Biochemist: The target is a carrier domain-containing protein from an unclassified Marinomonas.

Target sequence: MSNYAASIPENKLALRSCLLSLLQGVNDLDEQENLVYYGLGSLQIMNLSIYWRNAGLAVNFIDLVKTPTLAAWWQLIEEKH

Starting antibody Fv, numbered sequentially along each chain: VH: EVQLVESGGGLVQPGGSLRLSCAASGFTITNSLMHWVRQAPGKGLEWVGLILPSDGGAIYDPKFQDRATISADNSKNTAYLQMNSLRAEDTAVYYCARQVEYGRLYWGQGTLVTVSS VL: DIQMTQSPSSLSASVGDRVTITCRASRDILKKLNWYQQKPGKAPKVLIYYASSLEEGVPSRFSGSGSGTDYTLTISSLQPEDFATYYCLQDLSTPLTFGQGTKVEIK

Structural biologist: The structures and binding effects here are all predictions from modelled interfaces, not measurements.

Biochemist: What does the first swap, light-chain Leu96 to Phe in CDR-L3, do?

Structural biologist: It is expected to help greatly, and it enters the parent sequence, the best design so far. Leu96 has no consistent contact, while Phe96 just grazes target Ser42. Heavy-chain Leu50 also gains contact with target Phe61, so the ring may work indirectly, by supporting neighbouring side chains.

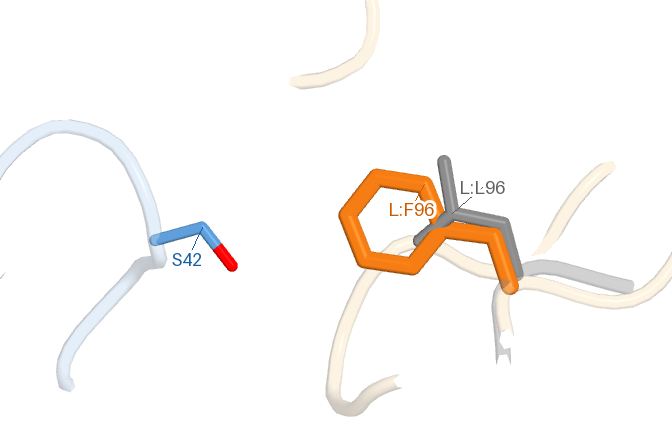
Light-chain Leu96 to Phe near target Ser42, with the old side chain gray, the new one orange and target residues blue. In every panel, a dashed line is a polar contact in that particular model; the discussion ignores those that don't recur across predictions.

Biochemist: And heavy-chain Leu50 to Ile, in CDR-H2?

Structural biologist: That is a far poorer predicted binder, so Leu stays. Leu50 rests against target Phe61, whereas Ile50 finds no stable partner. Branching closer to the backbone may leave it badly placed to meet the ring.

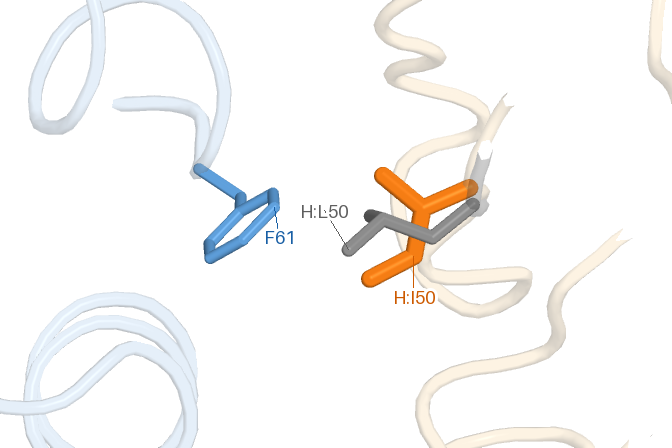
Heavy-chain Leu50 to Ile, with target Phe61.

Biochemist: What about heavy-chain Glu101 to Tyr in CDR-H3, with light-chain Ser93 to Thr in CDR-L3?

Structural biologist: The pair is expected to hurt and is dropped. Before and after, heavy-chain position 101 only brushes target Leu43, and light-chain position 93 skims target Val36 and Tyr37. Heavy-chain Gln99 gains a hydrogen bond to target Ser42, but heavy-chain Leu50 and Ile59 lose target Phe61. That lost packing may be the cost, though neither swap can be blamed alone.

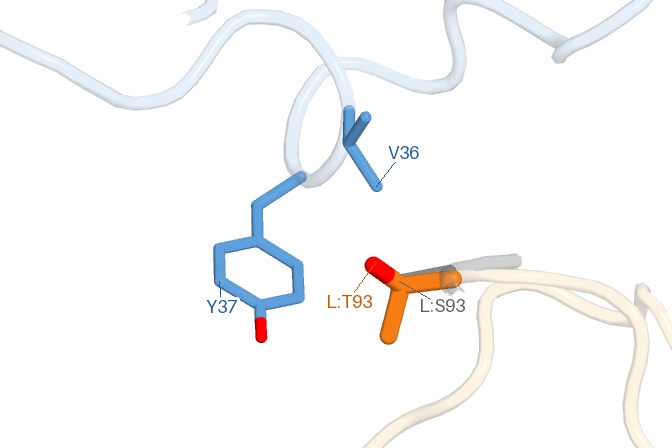
Light-chain Ser93 to Thr, with target Val36 and Tyr37.

Biochemist: The next round pairs heavy-chain Leu52 to Tyr in CDR-H2 with light-chain Thr94 to Ser in CDR-L3.

Structural biologist: This is expected to be a much weaker binder, and neither swap is kept. In the parent sequence, heavy-chain Leu52 lies against target Met46 and Phe61, and light-chain Thr94 grazes target Ser42. The variant cannot be placed reliably, so crowding by the tyrosine is only a guess.

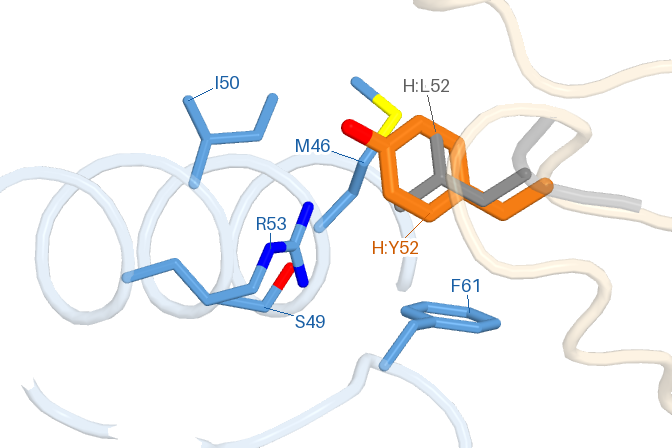
Heavy-chain Leu52 to Tyr, with target Met46, Ile50, Arg53 and Phe61.

Biochemist: How about heavy-chain Ser54 to Tyr in CDR-H2, plus heavy-chain Gln99 to Glu in CDR-H3?

Structural biologist: Together they give a better predicted binder, and both carry forward. Ser54 hydrogen-bonds to target Arg53; Tyr54 instead lies against target Ile50 and Arg53 and hydrogen-bonds to target Asn54. Gln99 contacts target Leu43, while Glu99 hydrogen-bonds to target Ser42. A ring with a polar tip plausibly suits that partly greasy, partly polar stretch of helix, but the two contributions cannot be separated.

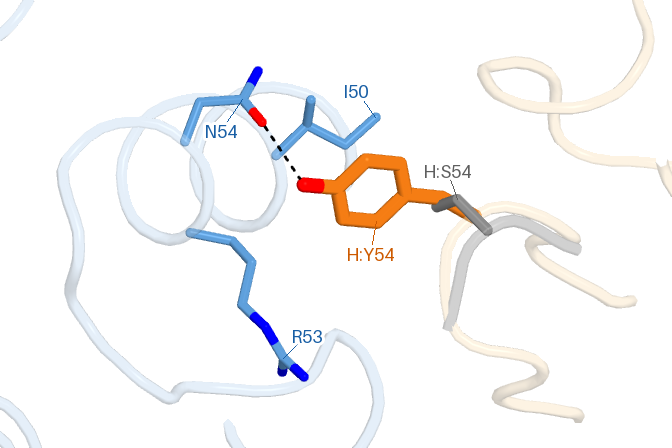
Heavy-chain Ser54 to Tyr, with target Ile50, Arg53 and Asn54.

Biochemist: What comes of light-chain Thr94 to Leu?

Structural biologist: It is expected to help and joins the parent sequence. Thr94 has no persistent contact by now, and Leu94 just reaches target Val65, a nonpolar match. So light a touch hardly explains the gain, especially as heavy-chain Leu50 loses its contact with target Phe61.

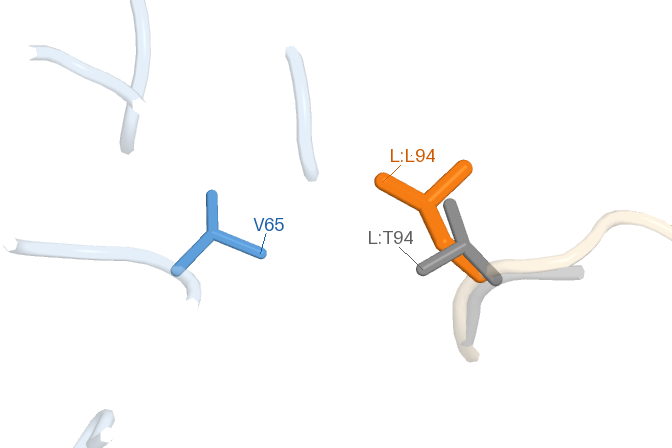
Light-chain Thr94 to Leu, with target Val65.

Biochemist: And heavy-chain Leu52 to Ile?

Structural biologist: It is a poorer predicted binder, so Leu remains. Both isomers contact target Met46, Ile50 and Phe61, but with Ile, heavy-chain Glu99 loses the contact it now has with target Leu43. Exact shape seems to matter here, beyond hydrophobicity.

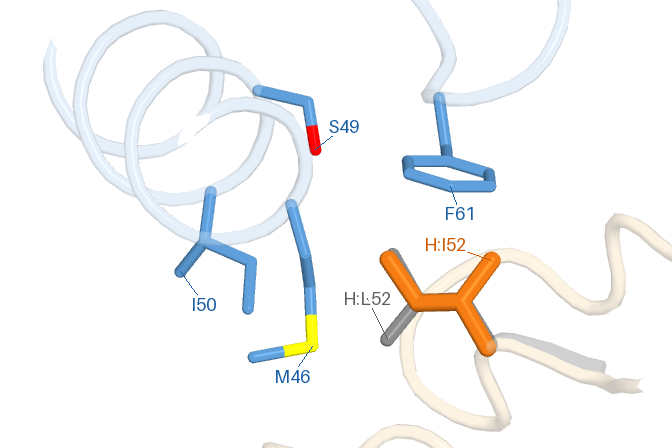
Heavy-chain Leu52 to Ile, with target Met46, Ser49, Ile50 and Phe61.

Biochemist: Over in CDR-H1, what does heavy-chain Leu33 to Tyr do?

Structural biologist: It is expected to hurt badly and is discarded. Leu33 nestles among target Ser42, Leu43, Met46 and Phe61. Tyr33 adds hydrogen bonds to the target backbone at Ser42 and Met46 but gives up Leu43. Heavy-chain Leu52, Asp55 and Glu99 also lose target Ile50, Asn60 and Leu43, respectively. The larger ring probably disturbs more packing than its hydrogen bonds repay.

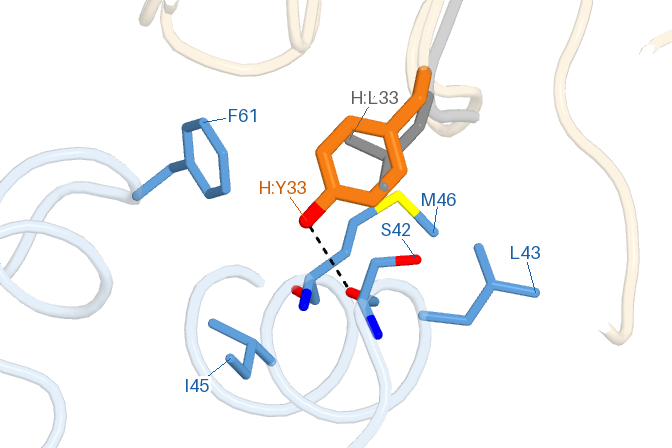
Heavy-chain Leu33 to Tyr, with target Ser42, Leu43, Met46 and Phe61.

Biochemist: What about light-chain Arg27 to Leu, in CDR-L1?

Structural biologist: Predicted binding is about the same, and the parent sequence stands. Either side chain leans on target Tyr37, suggesting that this contact needs no positive charge.

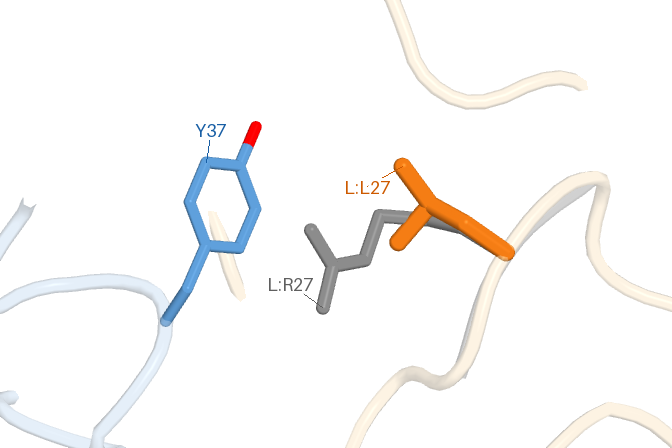
Light-chain Arg27 to Leu, with target Tyr37.

Biochemist: And light-chain Tyr50 to Trp, in CDR-L2?

Structural biologist: It is expected to make little difference, so Tyr stays. Tyr50 skims target Gln24, and the larger Trp50 meets that loop residue more fully, apparently without benefit.

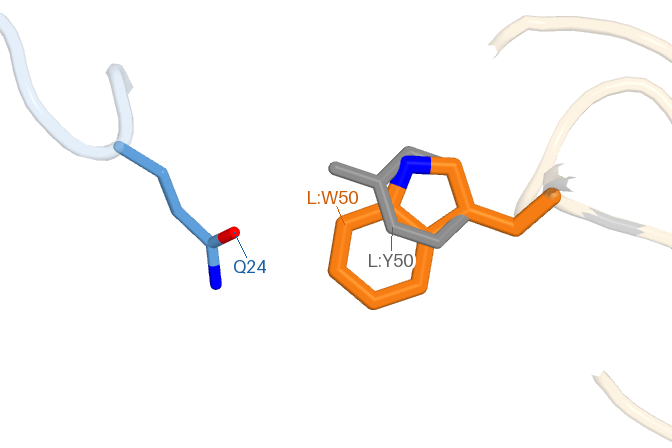
Light-chain Tyr50 to Trp, with target Gln24.

Biochemist: How does heavy-chain Leu52 to Arg fare alongside light-chain Leu94 to Glu?

Structural biologist: The result is a far poorer predicted binder and is set aside. Heavy-chain Leu52 normally covers target Met46, Ile50 and Phe61, while light-chain Leu94 brushes target Val65. Placing charges against these nonpolar residues is probably costly, but the variant has no trustworthy modelled position, so its contacts are unknown.

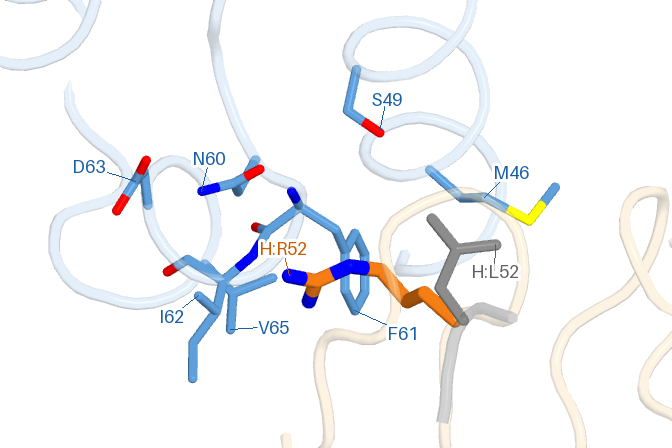
Heavy-chain Leu52 to Arg, overlaid on the parent's pose, with target residues including Met46, Phe61 and Val65.

Biochemist: This round combines light-chain Leu30 to Asn in CDR-L1 with light-chain Phe96 to Val.

Structural biologist: It is expected to be a much weaker binder, so both are dropped. Leu30 contacts target Tyr38; Asn30 instead meets target Tyr37 and hydrogen-bonds to its backbone. Val96 loses the faint touch on target Ser42. Light-chain Arg27 gains a salt bridge to target Glu33, and light-chain Asp28 gains packing and a hydrogen bond with target Tyr37. However, heavy-chain Leu52, Tyr54 and Ile59 lose target Ile50, Arg53 and Phe61, respectively. The pair seems to trade valuable heavy-chain packing for less useful polar contacts.

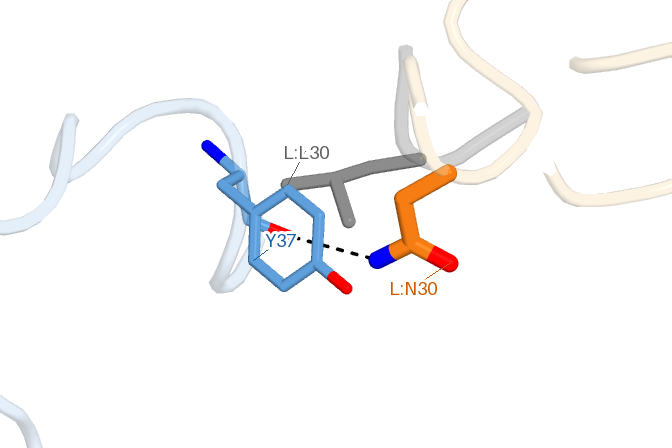
Light-chain Leu30 to Asn beside target Tyr37, with the parent overlaid on the new pose.

Biochemist: What does light-chain Leu94 to Phe do?

Structural biologist: It leaves predicted binding roughly level, and Leu is retained. Where Leu94 only grazes target Val65, Phe94 presses against target Ser42, Phe61 and Val65, and light-chain Leu30 picks up target Tyr37. The contacts don't explain why this brings no gain.

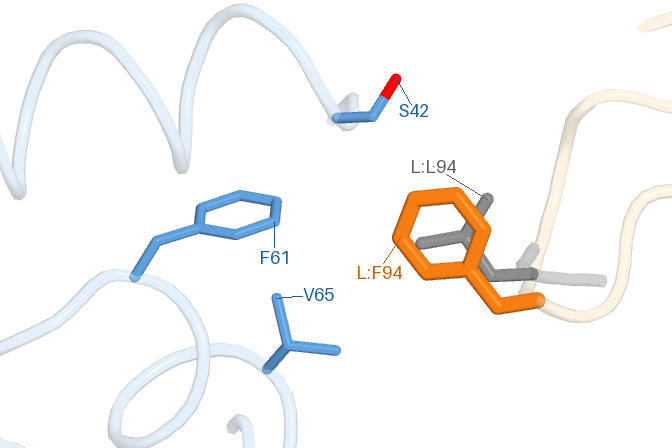
Light-chain Leu94 to Phe, with target Ser42, Phe61 and Val65.

Biochemist: And heavy-chain Glu101 to Gln with light-chain Tyr50 to Phe?

Structural biologist: The pair is expected to be about neutral and is not adopted. Gln101 brushes target Leu43 as Glu does, and Phe50 loses the marginal contact with target Gln24. Neither the charge nor the hydroxyl appears to contribute much.

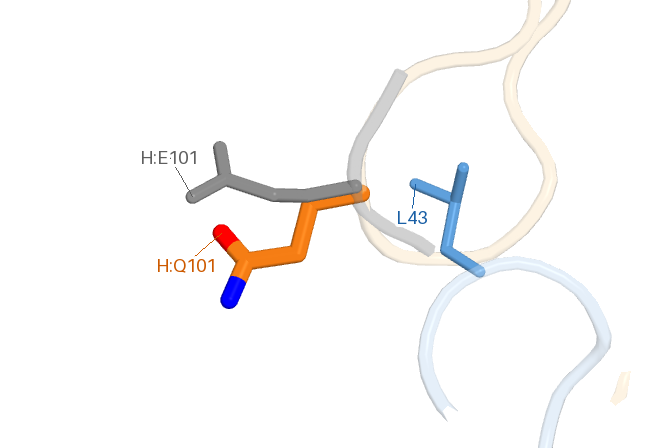
Heavy-chain Glu101 to Gln, with target Leu43.

Biochemist: What about heavy-chain Asn31 to Thr in CDR-H1, with heavy-chain Ile59 to Arg in CDR-H2?

Structural biologist: They are expected to hurt considerably, and the parent sequence stands. Asn31 sits against target Ile50, while Thr31 merely skims target Met46. Ile59 covers target Phe61 and Val65, while Arg59 only grazes target Ile62 and Val65. Both sites lose packing, and arginine brings charge to a greasy patch, so either swap could be responsible.

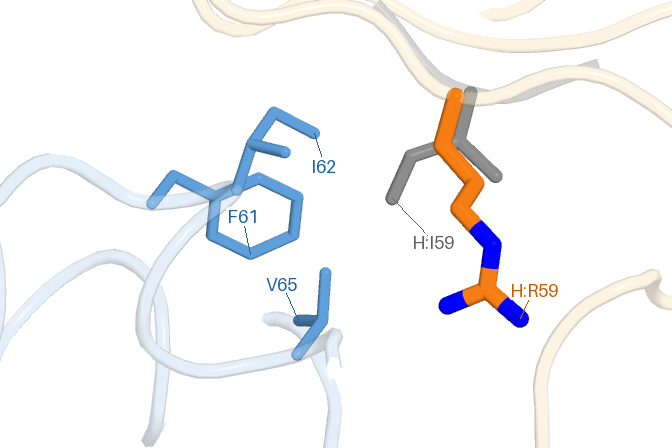
Heavy-chain Ile59 to Arg, with target Phe61, Ile62 and Val65.

Biochemist: How does light-chain Leu92 to Lys, in CDR-L3, turn out?

Structural biologist: It is a much poorer predicted binder, so Leu stays. Both residues contact target Val36 and Tyr37, which leaves the drop unexplained by contacts alone. Lysine may pay a price for shielding its charge from water there.

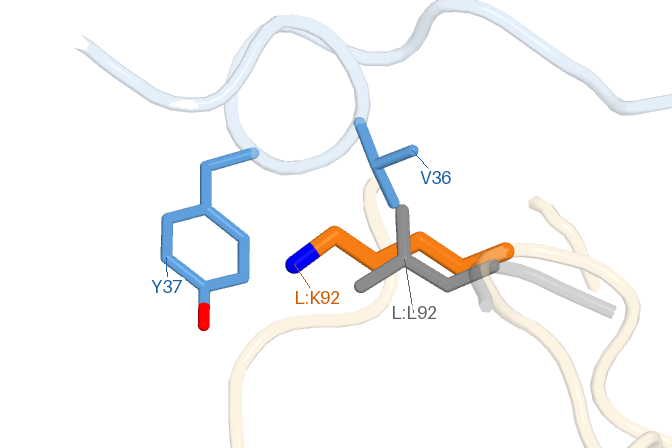
Light-chain Leu92 to Lys, with target Val36 and Tyr37.

Biochemist: And heavy-chain Glu99 to Met?

Structural biologist: It is expected to bind about equally well, and Glu is kept. Met99 preserves the packing against target Leu43 but lacks the hydrogen bond to target Ser42, so that bond looks dispensable.

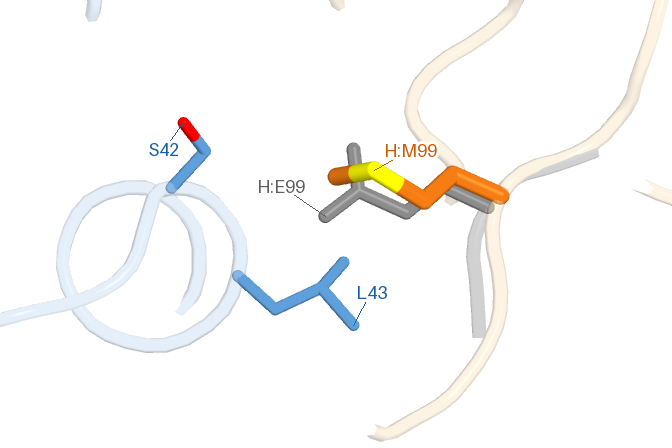
Heavy-chain Glu99 to Met, with target Ser42 and Leu43.

Biochemist: What happens with heavy-chain Leu33 to Phe?

Structural biologist: That is expected to be a far weaker binder and is discarded. Phe33 keeps target Ser42, Met46 and Phe61 but loses Leu43, while heavy-chain Leu52 and Glu99 lose target Ile50 and Leu43, respectively. Tyrosine causes these losses too, which points to ring bulk rather than the hydroxyl.

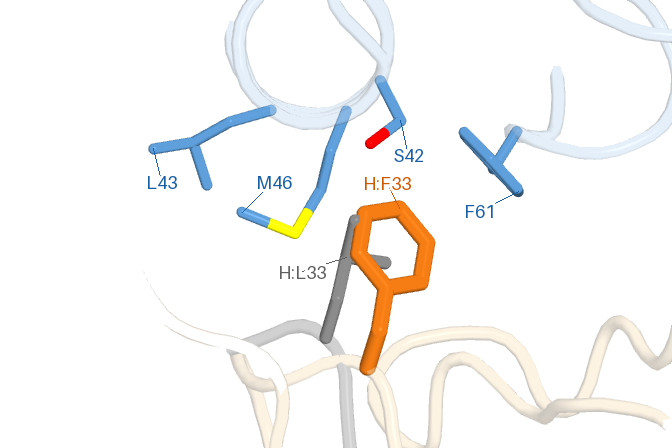
Heavy-chain Leu33 to Phe, with target Ser42, Leu43, Met46 and Phe61.

Biochemist: Which design is best overall?

Structural biologist: The one combining light-chain Leu96 to Phe and Thr94 to Leu with heavy-chain Ser54 to Tyr and Gln99 to Glu. It is a far better predicted binder than the start, with a confidently modelled interface.

Its sequence: VH: EVQLVESGGGLVQPGGSLRLSCAASGFTITNSLMHWVRQAPGKGLEWVGLILPYDGGAIYDPKFQDRATISADNSKNTAYLQMNSLRAEDTAVYYCAREVEYGRLYWGQGTLVTVSS VL: DIQMTQSPSSLSASVGDRVTITCRASRDILKKLNWYQQKPGKAPKVLIYYASSLEEGVPSRFSGSGSGTDYTLTISSLQPEDFATYYCLQDLSLPFTFGQGTKVEIK

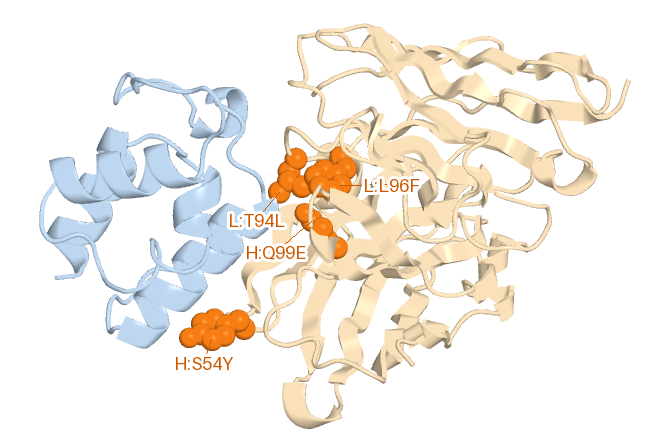
The whole final complex, with the target pale blue, the binder pale orange and side chains that differ from the start as orange spheres.

Biochemist: So what does this target want from a binder?

Structural biologist: The predictions favor closely fitting aliphatic side chains against the helical surface formed by target Leu43, Met46, Ile50, Phe61 and Val65. Heavy-chain Leu33 and Leu52 are central, supported by Ile59 and Asn31, with Asp55 hydrogen-bonding to the backbone of target Phe61. Leu also beats Ile at heavy-chain position 50. Nearby, target Val36 and Tyr37 favor nonpolar light-chain Leu92, and light-chain Lys32 hydrogen-bonds to the backbone of target Gly39.

Around that core, the predictions favor light-chain Phe96, Leu or Phe at light-chain position 94, and heavy-chain Tyr54 together with Glu or Met at heavy-chain position 99. Light-chain positions 27 and 50 tolerate the swaps tried. The predictions argue against aromatic rings at heavy-chain position 33, replacing heavy-chain Leu52, putting charges against the nonpolar patches, and gaining hydrogen bonds at the expense of central packing.